Client: My target is a DUF2958 domain-containing protein from Comamonas, possibly just one domain of it. What chemical problem does the site pose?

Consultant: It is a mostly helical surface where methionines, alanines and other nonpolar residues lie among lysines, arginines and an aspartate. A binder has to cover greasy ground while accommodating the charges around it. Every structure and effect here is computed by prediction, and none is measured.

Client: Here is the target: MQITNKAAEMAAATTAIKAVRPFMSRQQMAVMAAGLRDSEGSSFMESFVKMAGVIEAMPKTYEQSDKGGQAVAHLHYFLGGSDWFIFEKDAEGGVDQAFGYAILNGDLHNAELGYISIAELVAAGVELDLHFSPTTFEQIQRERGILL

And here is the starting minibinder, 94 residues long: KKKKKKKSYLESLAEFSKVADLLAQYPDANKSDEEIYKELREFFKKYKHDPKIVREFKLLIDMFLPDDDELGKKVRRLLARDDDDDDDDDDRRR

Folding the sequences together gives this model.
Amino acid sequence: MQITNKAAEMAAATTAIKAVRPFMSRQQMAVMAAGLRDSEGSSFMESFVKMAGVIEAMPKTYEQSDKGGQAVAHLHYFLGGSDWFIFEKDAEGGVDQAFGYAILNGDLHNAELGYISIAELVAAGVELDLHFSPTTFEQIQRERGILL
Amino acid sequence: KKKKKKKSYLESLAEFSKVADLLAQYPDANKSDEEIYKELREFFKKYKHDPKIVREFKLLIDMFLPDDDELGKKVRRLLARDDDDDDDDDDRRR
């Protein structure tokens, strides 16, 4: 093996951190940084690599437009009783115009699909759910009692 | 010695956490960029001979300071200088 495991881990971690940084608030980053120095630091950096992979692989806006209720949410943001499910990332490669489903303060009546600014969520300190599993739009609606 | 290394490790955890908190509040943390840079530099100088801490510090900088941030450029210049050329300016003069 011509490249050490440590060098490969560092390169992957650096790439992953840069990919995730626009998607995560500074407060959440600080919590993640505290874990970097504990005895499980390498597994913590693996979480960044995993999240970076999700962001890289998720569809861009309009790539699921023909799927209806089978469109898949890949990211979940939350704050208090509010949820933002992100189906598609910004087609232009930024964080200003993702596409998703917002449920504000648990208000299922006014829940809506639309463009979501991840930059605004991040600036407001909304938390990126690190334990979210890919979930279809139909399943989200069913689990929230929107679909009968 | 085992006991000395464990105490030094716990000290490094506390100081790393302080630097992480400083960066989380940047910018406009009631400190000038120059004061923040001095704290980052002092941390790096204290731990620069520990490769594990240096790797973690570099990741910390990447977590909070984008490539186009002026403080980040200054810190990265500091880090790059000590990577390749261990020159003779270990705080003596110059």

Does the variant with aspartate in place of the binder's Leu23 hold on to the target more tightly?

Consultant: Seemingly not; its predicted grip loosens greatly. Leu23, in the first helix, hydrogen bonds through its backbone to the target's Arg26. With aspartate, no reliable bound arrangement emerges. An acid near arginine might sound attractive, but the leucine may be supporting the local structure that positions this backbone.

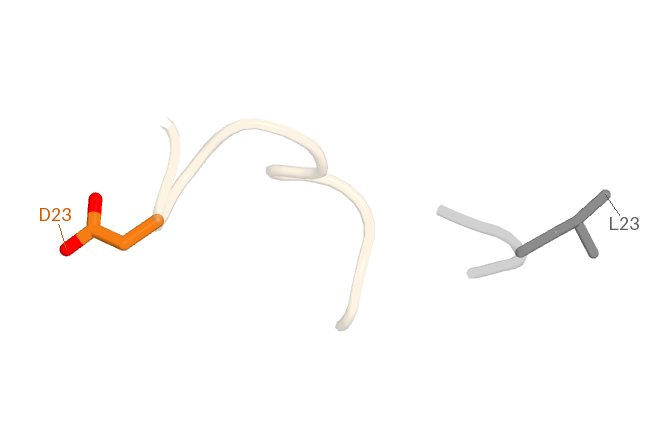
Aspartate in place of Leu23, overlaid on the earlier pose with no target residue near enough to draw; close-ups show old side chains gray, new ones orange and target residues blue. These views use one predicted model apiece and draw its polar contacts as dashes; the text counts only contacts that most of the models share.

Client: So if I introduce lysine in place of Leu13, does binding go down?

Consultant: No, it is predicted to go up. Leu13, also in the first helix, rests against the target's Arg37. Lysine instead forms a salt bridge with the neighboring Asp38, probably a better use of a position facing a charged loop. This variant becomes the baseline.

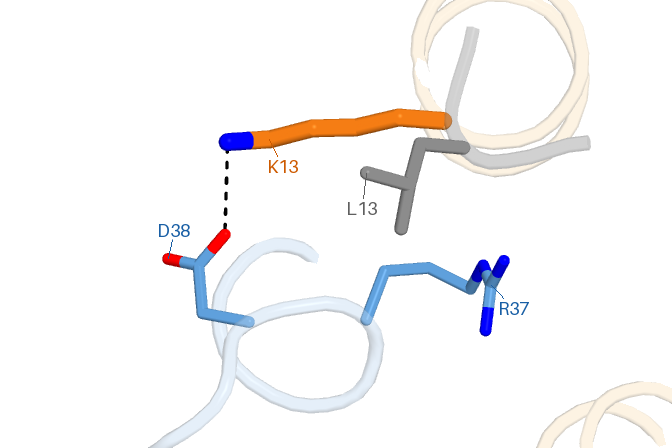
Lysine in place of Leu13, with the target's Arg37 and Asp38.

Client: With tyrosine in place of Phe64, does the binder bind more or less avidly?

Consultant: Much less avidly, the prediction suggests. Phe64, in the third helix, lies against the target's Arg26, Met29 and Ala30, and its backbone hydrogen bonds to Arg26. Tyrosine still touches Arg26 and Met29 and adds a hydrogen bond to the backbone of Ala30, but loses the bond to Arg26. Accommodating the hydroxyl may shift the residue out of a snug fit.

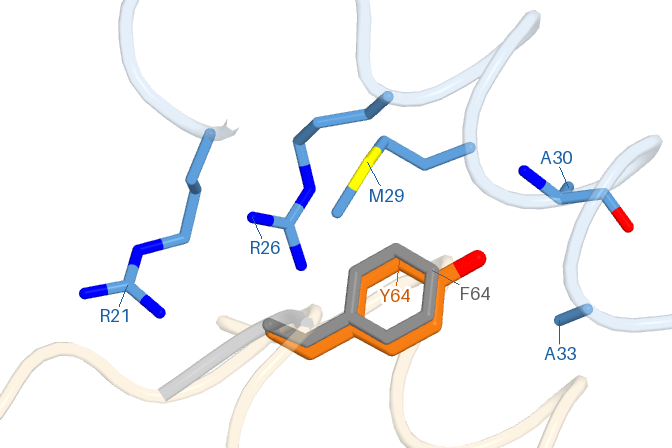
Tyrosine in place of Phe64, with target residues including Arg26, Met29 and Ala30.

Client: Suppose I introduce leucine in place of Phe64. What happens to binding?

Consultant: Predicted binding stays put. Leucine keeps the backbone bond to the target's Arg26 and the contact with Met29 and Ala30, though it no longer leans on Arg26. Elsewhere, the binder's Ala24 loses its backbone bond to Arg26, while its Asp62 gains contact with the target's Ile17. An aromatic ring seems dispensable here if nonpolar bulk remains. The baseline keeps phenylalanine.

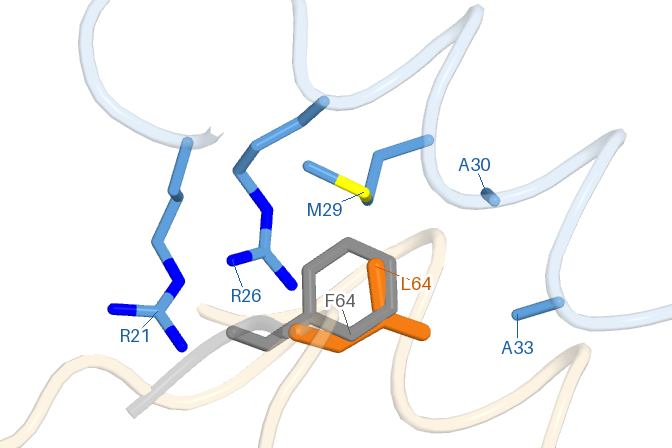
Leucine in place of Phe64, with target residues including Arg26, Met29 and Ala30.

Client: How would you classify the effect of tryptophan in place of Leu23 on affinity: enhancing, neutral or detrimental?

Consultant: Detrimental, as modelled. The backbone bond to the target's Arg26 survives, so the contacts don't explain the decline. Since both a small acid and a large ring do worse, leucine's size and shape may matter to the binder's own packing.

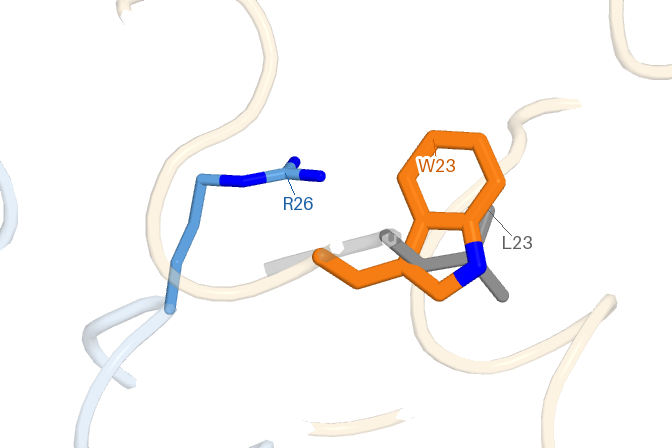
Tryptophan in place of Leu23, with the target's Arg26.

Client: Weaker or stronger: the binder with alanine in place of Phe64?

Consultant: Far weaker, by prediction. Alanine only grazes the target's Arg26 and Ala30, losing both the Met29 contact and the backbone bond. Other contacts shift too: the binder's Ala24 lets go of Arg26 and its Leu59 of Ile17, while its Ala20 and Leu60 settle against the target's Ala34 and Ala33. Taken with leucine and tyrosine, this suggests that position 64 needs a sizable, wholly nonpolar side chain.

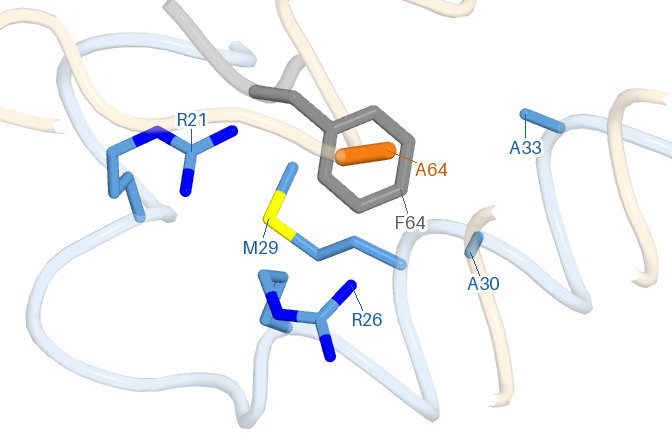
Alanine in place of Phe64, with target residues including Arg26, Met29 and Ala30.

Client: Does the variant with valine in place of Asp62 hold on more tightly?

Consultant: Seemingly yes, in the prediction. Asp62, in the third helix, hydrogen bonds to the target's Thr14. Valine gives that up and nestles against Thr14, Ile17 and Lys18, keeping the backbone bond to Arg21, although the binder's Leu59 loses touch with the target's Leu36. Threonine's methyl group and lysine's carbon chain both offer nonpolar surface, so valine probably suits this spot better than a carboxylate that must shed water. It joins Lys13 in the baseline.

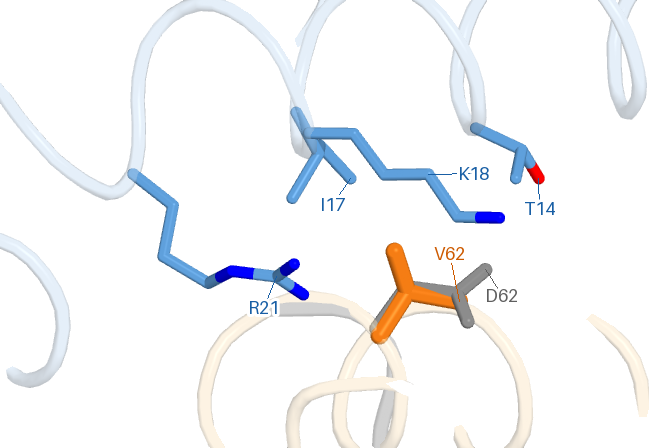
Valine in place of Asp62, with the target's Thr14, Ile17, Lys18 and Arg21.

Client: If I introduce histidine in place of Tyr26, does binding go down?

Consultant: No, it is expected to hold steady. The binder's Tyr26 sits in a loop and bonds through its backbone to the target's Arg26. Histidine only brushes that arginine, which suggests this particular bond contributes little. Tyrosine stays.

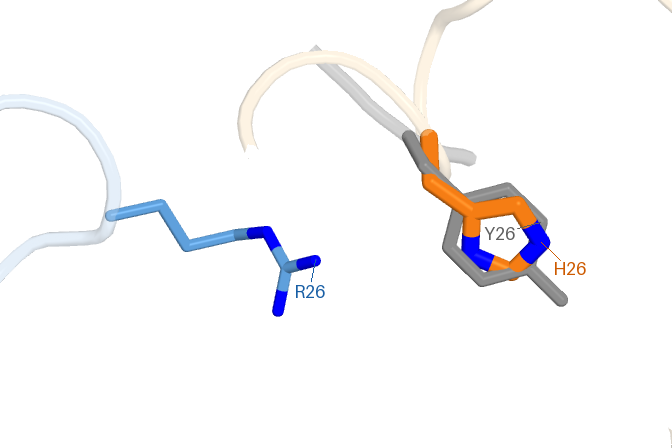
Histidine in place of the binder's Tyr26, with the target's Arg26.

Client: Take tryptophan in place of Tyr9, tyrosine in place of Phe16 and glutamine in place of Asp67 together. Does it bind more or less avidly?

Consultant: Less avidly, the prediction indicates. In the first helix, Tyr9 touches the target's Arg37 and hydrogen bonds to its backbone, whereas tryptophan lies against Asp38 and Ser39. Position 16 keeps contact with Arg37 but trades the target's Leu36 for Ala33. In the loop after the third helix, glutamine cannot sustain Asp67's salt bridge to the target's Lys18. Any of these could contribute, and none is carried forward.

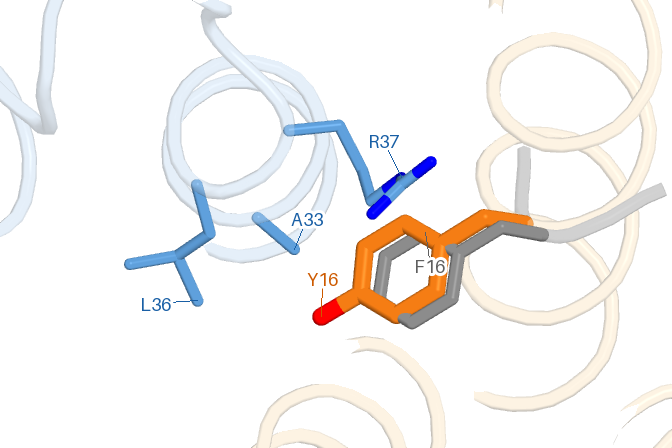
Tyrosine in place of Phe16, with the target's Ala33, Leu36 and Arg37.

Client: Suppose I combine leucine in place of Ala20, glutamate in place of Lys52 and proline in place of Glu56. What happens to binding?

Consultant: Predicted binding increases. In the first helix, Ala20 hardly reaches the target's Ala33, while leucine covers Ala30, Ala33 and Ala34. In the third, glutamate removes Lys52's positive charge from beside the target's Arg37, though it makes little contact itself. Proline sacrifices Glu56's salt bridge with Arg37 but fits against both Leu36 and Arg37. The binder's Ser12 also gains a backbone bond to Arg37. Better nonpolar coverage and less repulsion are plausible reasons, but no single mutation can take the credit. All three enter the baseline.

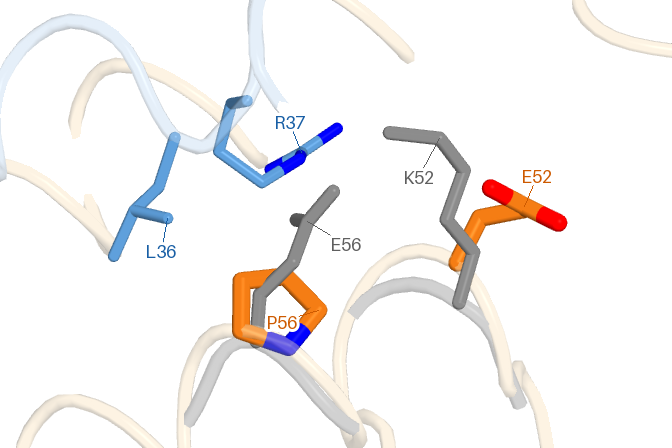
Proline in place of Glu56 and glutamate in place of Lys52, with the target's Leu36 and Arg37.

Client: Is glutamate in place of Pro66 enhancing, neutral or detrimental for affinity?

Consultant: Neutral, as computed. This loop proline only skims the target's Arg21, and so does glutamate. The opposite charges form no salt bridge, and proline stays.

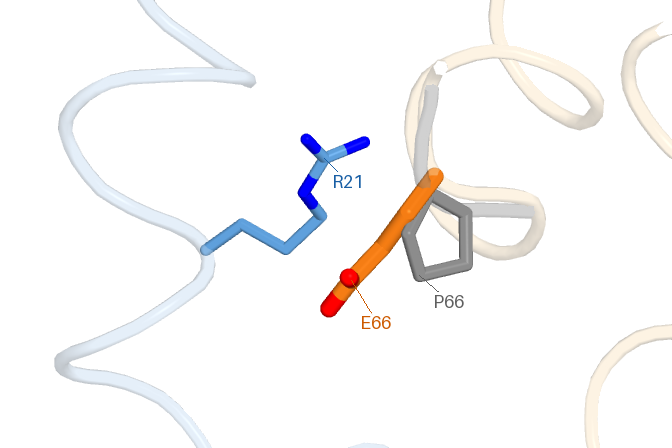
Glutamate in place of Pro66, with the target's Arg21.

Client: Weaker or stronger: the current baseline with histidine in place of Tyr26?

Consultant: Neither, by prediction. Again the backbone bond to the target's Arg26 fades to a faint contact, and this time the binder's Pro66 settles against the target's Arg21. The mutation seems tolerated in both backgrounds, but is not adopted.

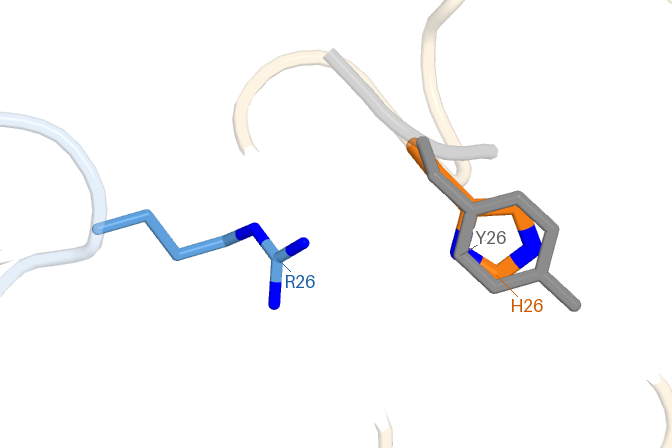
Histidine in place of the binder's Tyr26 in the updated baseline, with the target's Arg26.

Client: Does the variant with methionine in place of Leu60 hold on more tightly?

Consultant: Seemingly not; its modelled grip stays similar. Leu60, in the third helix, presses on the target's Leu36, while methionine merely grazes Ala33. The binder's Phe16 also loses Leu36, and its Phe64 stops leaning on Arg26. However, its Met63 picks up Leu36, Leu59 reaches Ala13 and Pro66 meets Arg21. Repacking by neighbors may offset the losses. Leucine remains.

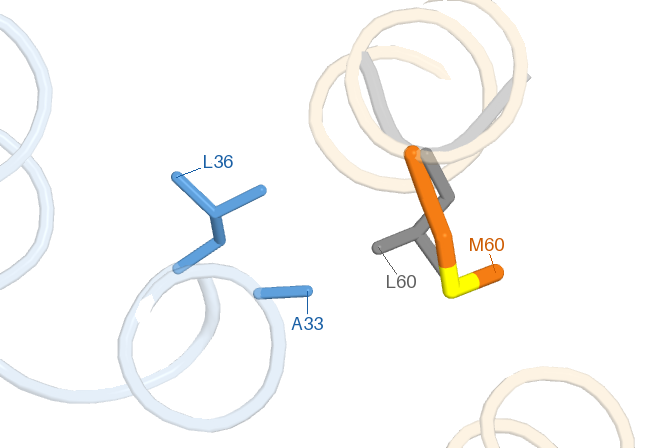
Methionine in place of Leu60, with the target's Ala33 and Leu36.

Client: If I introduce serine in place of Ala24, histidine in place of Tyr26 and leucine in place of Asp28, does binding go down?

Consultant: No, it holds steady in the prediction. Positions 24 and 26 both keep their backbone bonds to the target's Arg26, and loop position 28 has no lasting target contact with either side chain. Backbone bonds can survive a change of side chain, which may explain the tolerance. The baseline is unchanged.

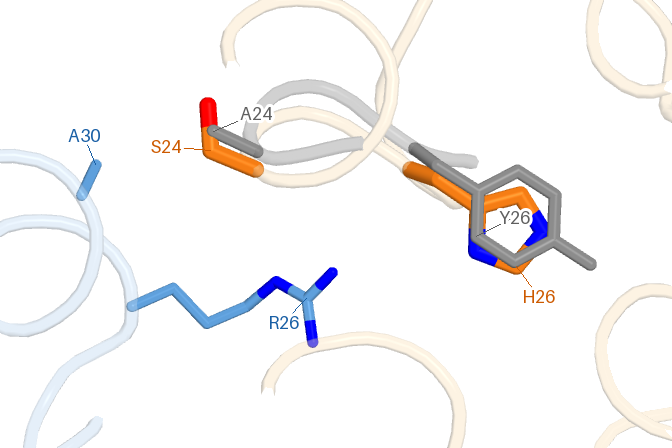
Serine in place of Ala24 and histidine in place of Tyr26, with the target's Arg26 and Ala30.

Client: With aspartate in place of Tyr9, does it bind more or less avidly?

Consultant: Apparently neither; predicted binding looks unchanged. In this baseline, Tyr9 only brushes the target's Arg37 and Asp38, so there seems little to lose. Aspartate grazes Arg37 without forming a salt bridge, and is not kept.

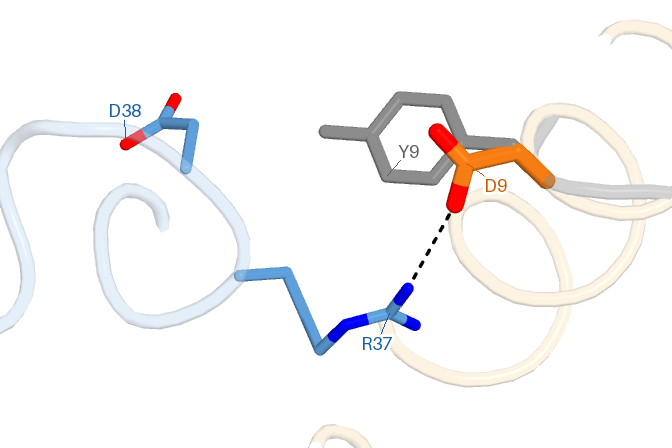
Aspartate in place of Tyr9, with the target's Arg37 and Asp38.

Client: Suppose I introduce tryptophan in place of Tyr9 on its own. What happens?

Consultant: Binding is expected to stay put. The larger ring makes the same glancing contact with the target's Arg37 and Asp38, so tyrosine stays. This doesn't clear tryptophan in the earlier triple variant, because Tyr9 had a hydrogen bond to lose in that baseline.

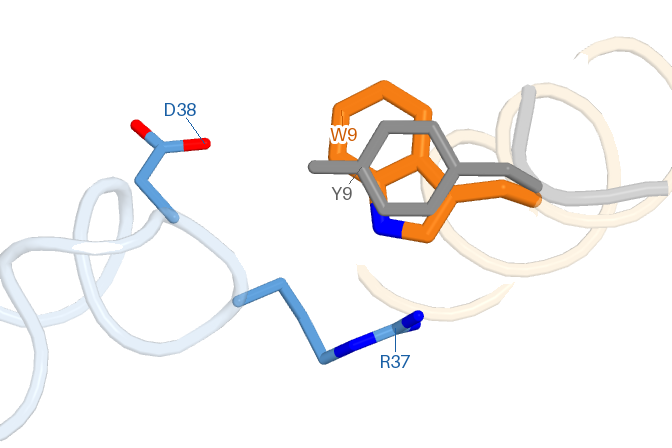
Tryptophan in place of Tyr9, with the target's Arg37 and Asp38.

Client: Is arginine in place of Asp87 enhancing, neutral or detrimental?

Consultant: Neutral for predicted affinity. Position 87, in the fourth helix, has no persistent target contact with either residue, which probably explains why reversing its charge matters so little. Aspartate stays.

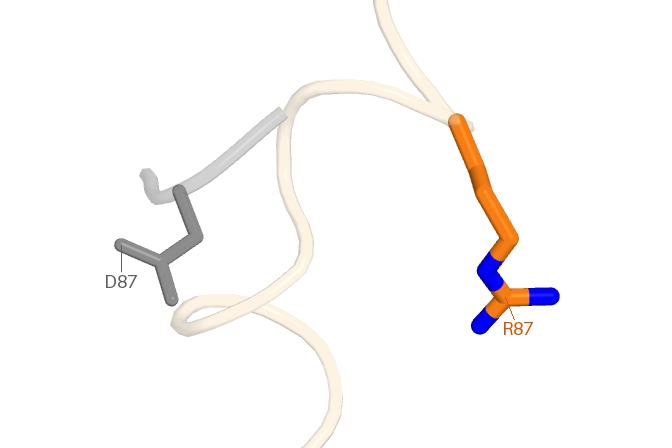
Arginine in place of Asp87, with the earlier binder overlaid on the new pose and no target residue near enough to draw.

Client: Which design comes out best overall?

Consultant: The baseline carrying Lys13, Leu20, Glu52, Pro56 and Val62. It is predicted to bind far better than the starting design, with a confidently modelled interface.

Its sequence is: KKKKKKKSYLESKAEFSKVLDLLAQYPDANKSDEEIYKELREFFKKYKHDPEIVRPFKLLIVMFLPDDDELGKKVRRLLARDDDDDDDDDDRRR

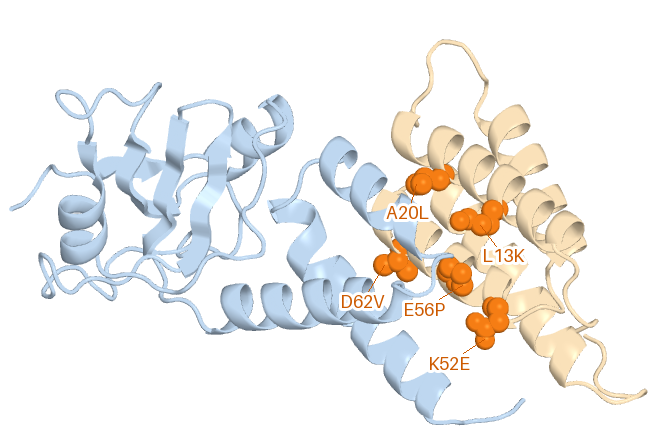
The final complex, with the target pale blue, the binder pale orange and side chains that differ from the start as orange spheres.

Client: So what does this target want from a binder?

Consultant: The predictions favor a nonpolar center supplied by the first and third helices. The binder's Leu59 and Met63 cover the target's Ile17 and nearby methionines, while Phe16, Pro56 and Leu60 meet its Leu36. Position 62 favors valine over aspartate against the target's Thr14, Ile17 and Lys18. Position 64 needs nonpolar bulk, phenylalanine or leucine, against its Met29 and Ala30. Leu20 over the target's alanines is favored as part of a set with Glu52 and Pro56.

At the edges, the modelled interface pairs the binder's Lys13 with the target's Asp38 and its Asp67 with Lys18, though only the lysine's benefit is isolated. The binder's Ser12 hydrogen bonds to the target's Arg37, and the backbone around Leu23 holds the target's Arg26. Positions 9, 26, 66 and 87 tolerate the single mutations considered in this design, without gain. The predictions argue against alanine or tyrosine at 64, aspartate or tryptophan at 23, and the combination of Trp9, Tyr16 and Gln67.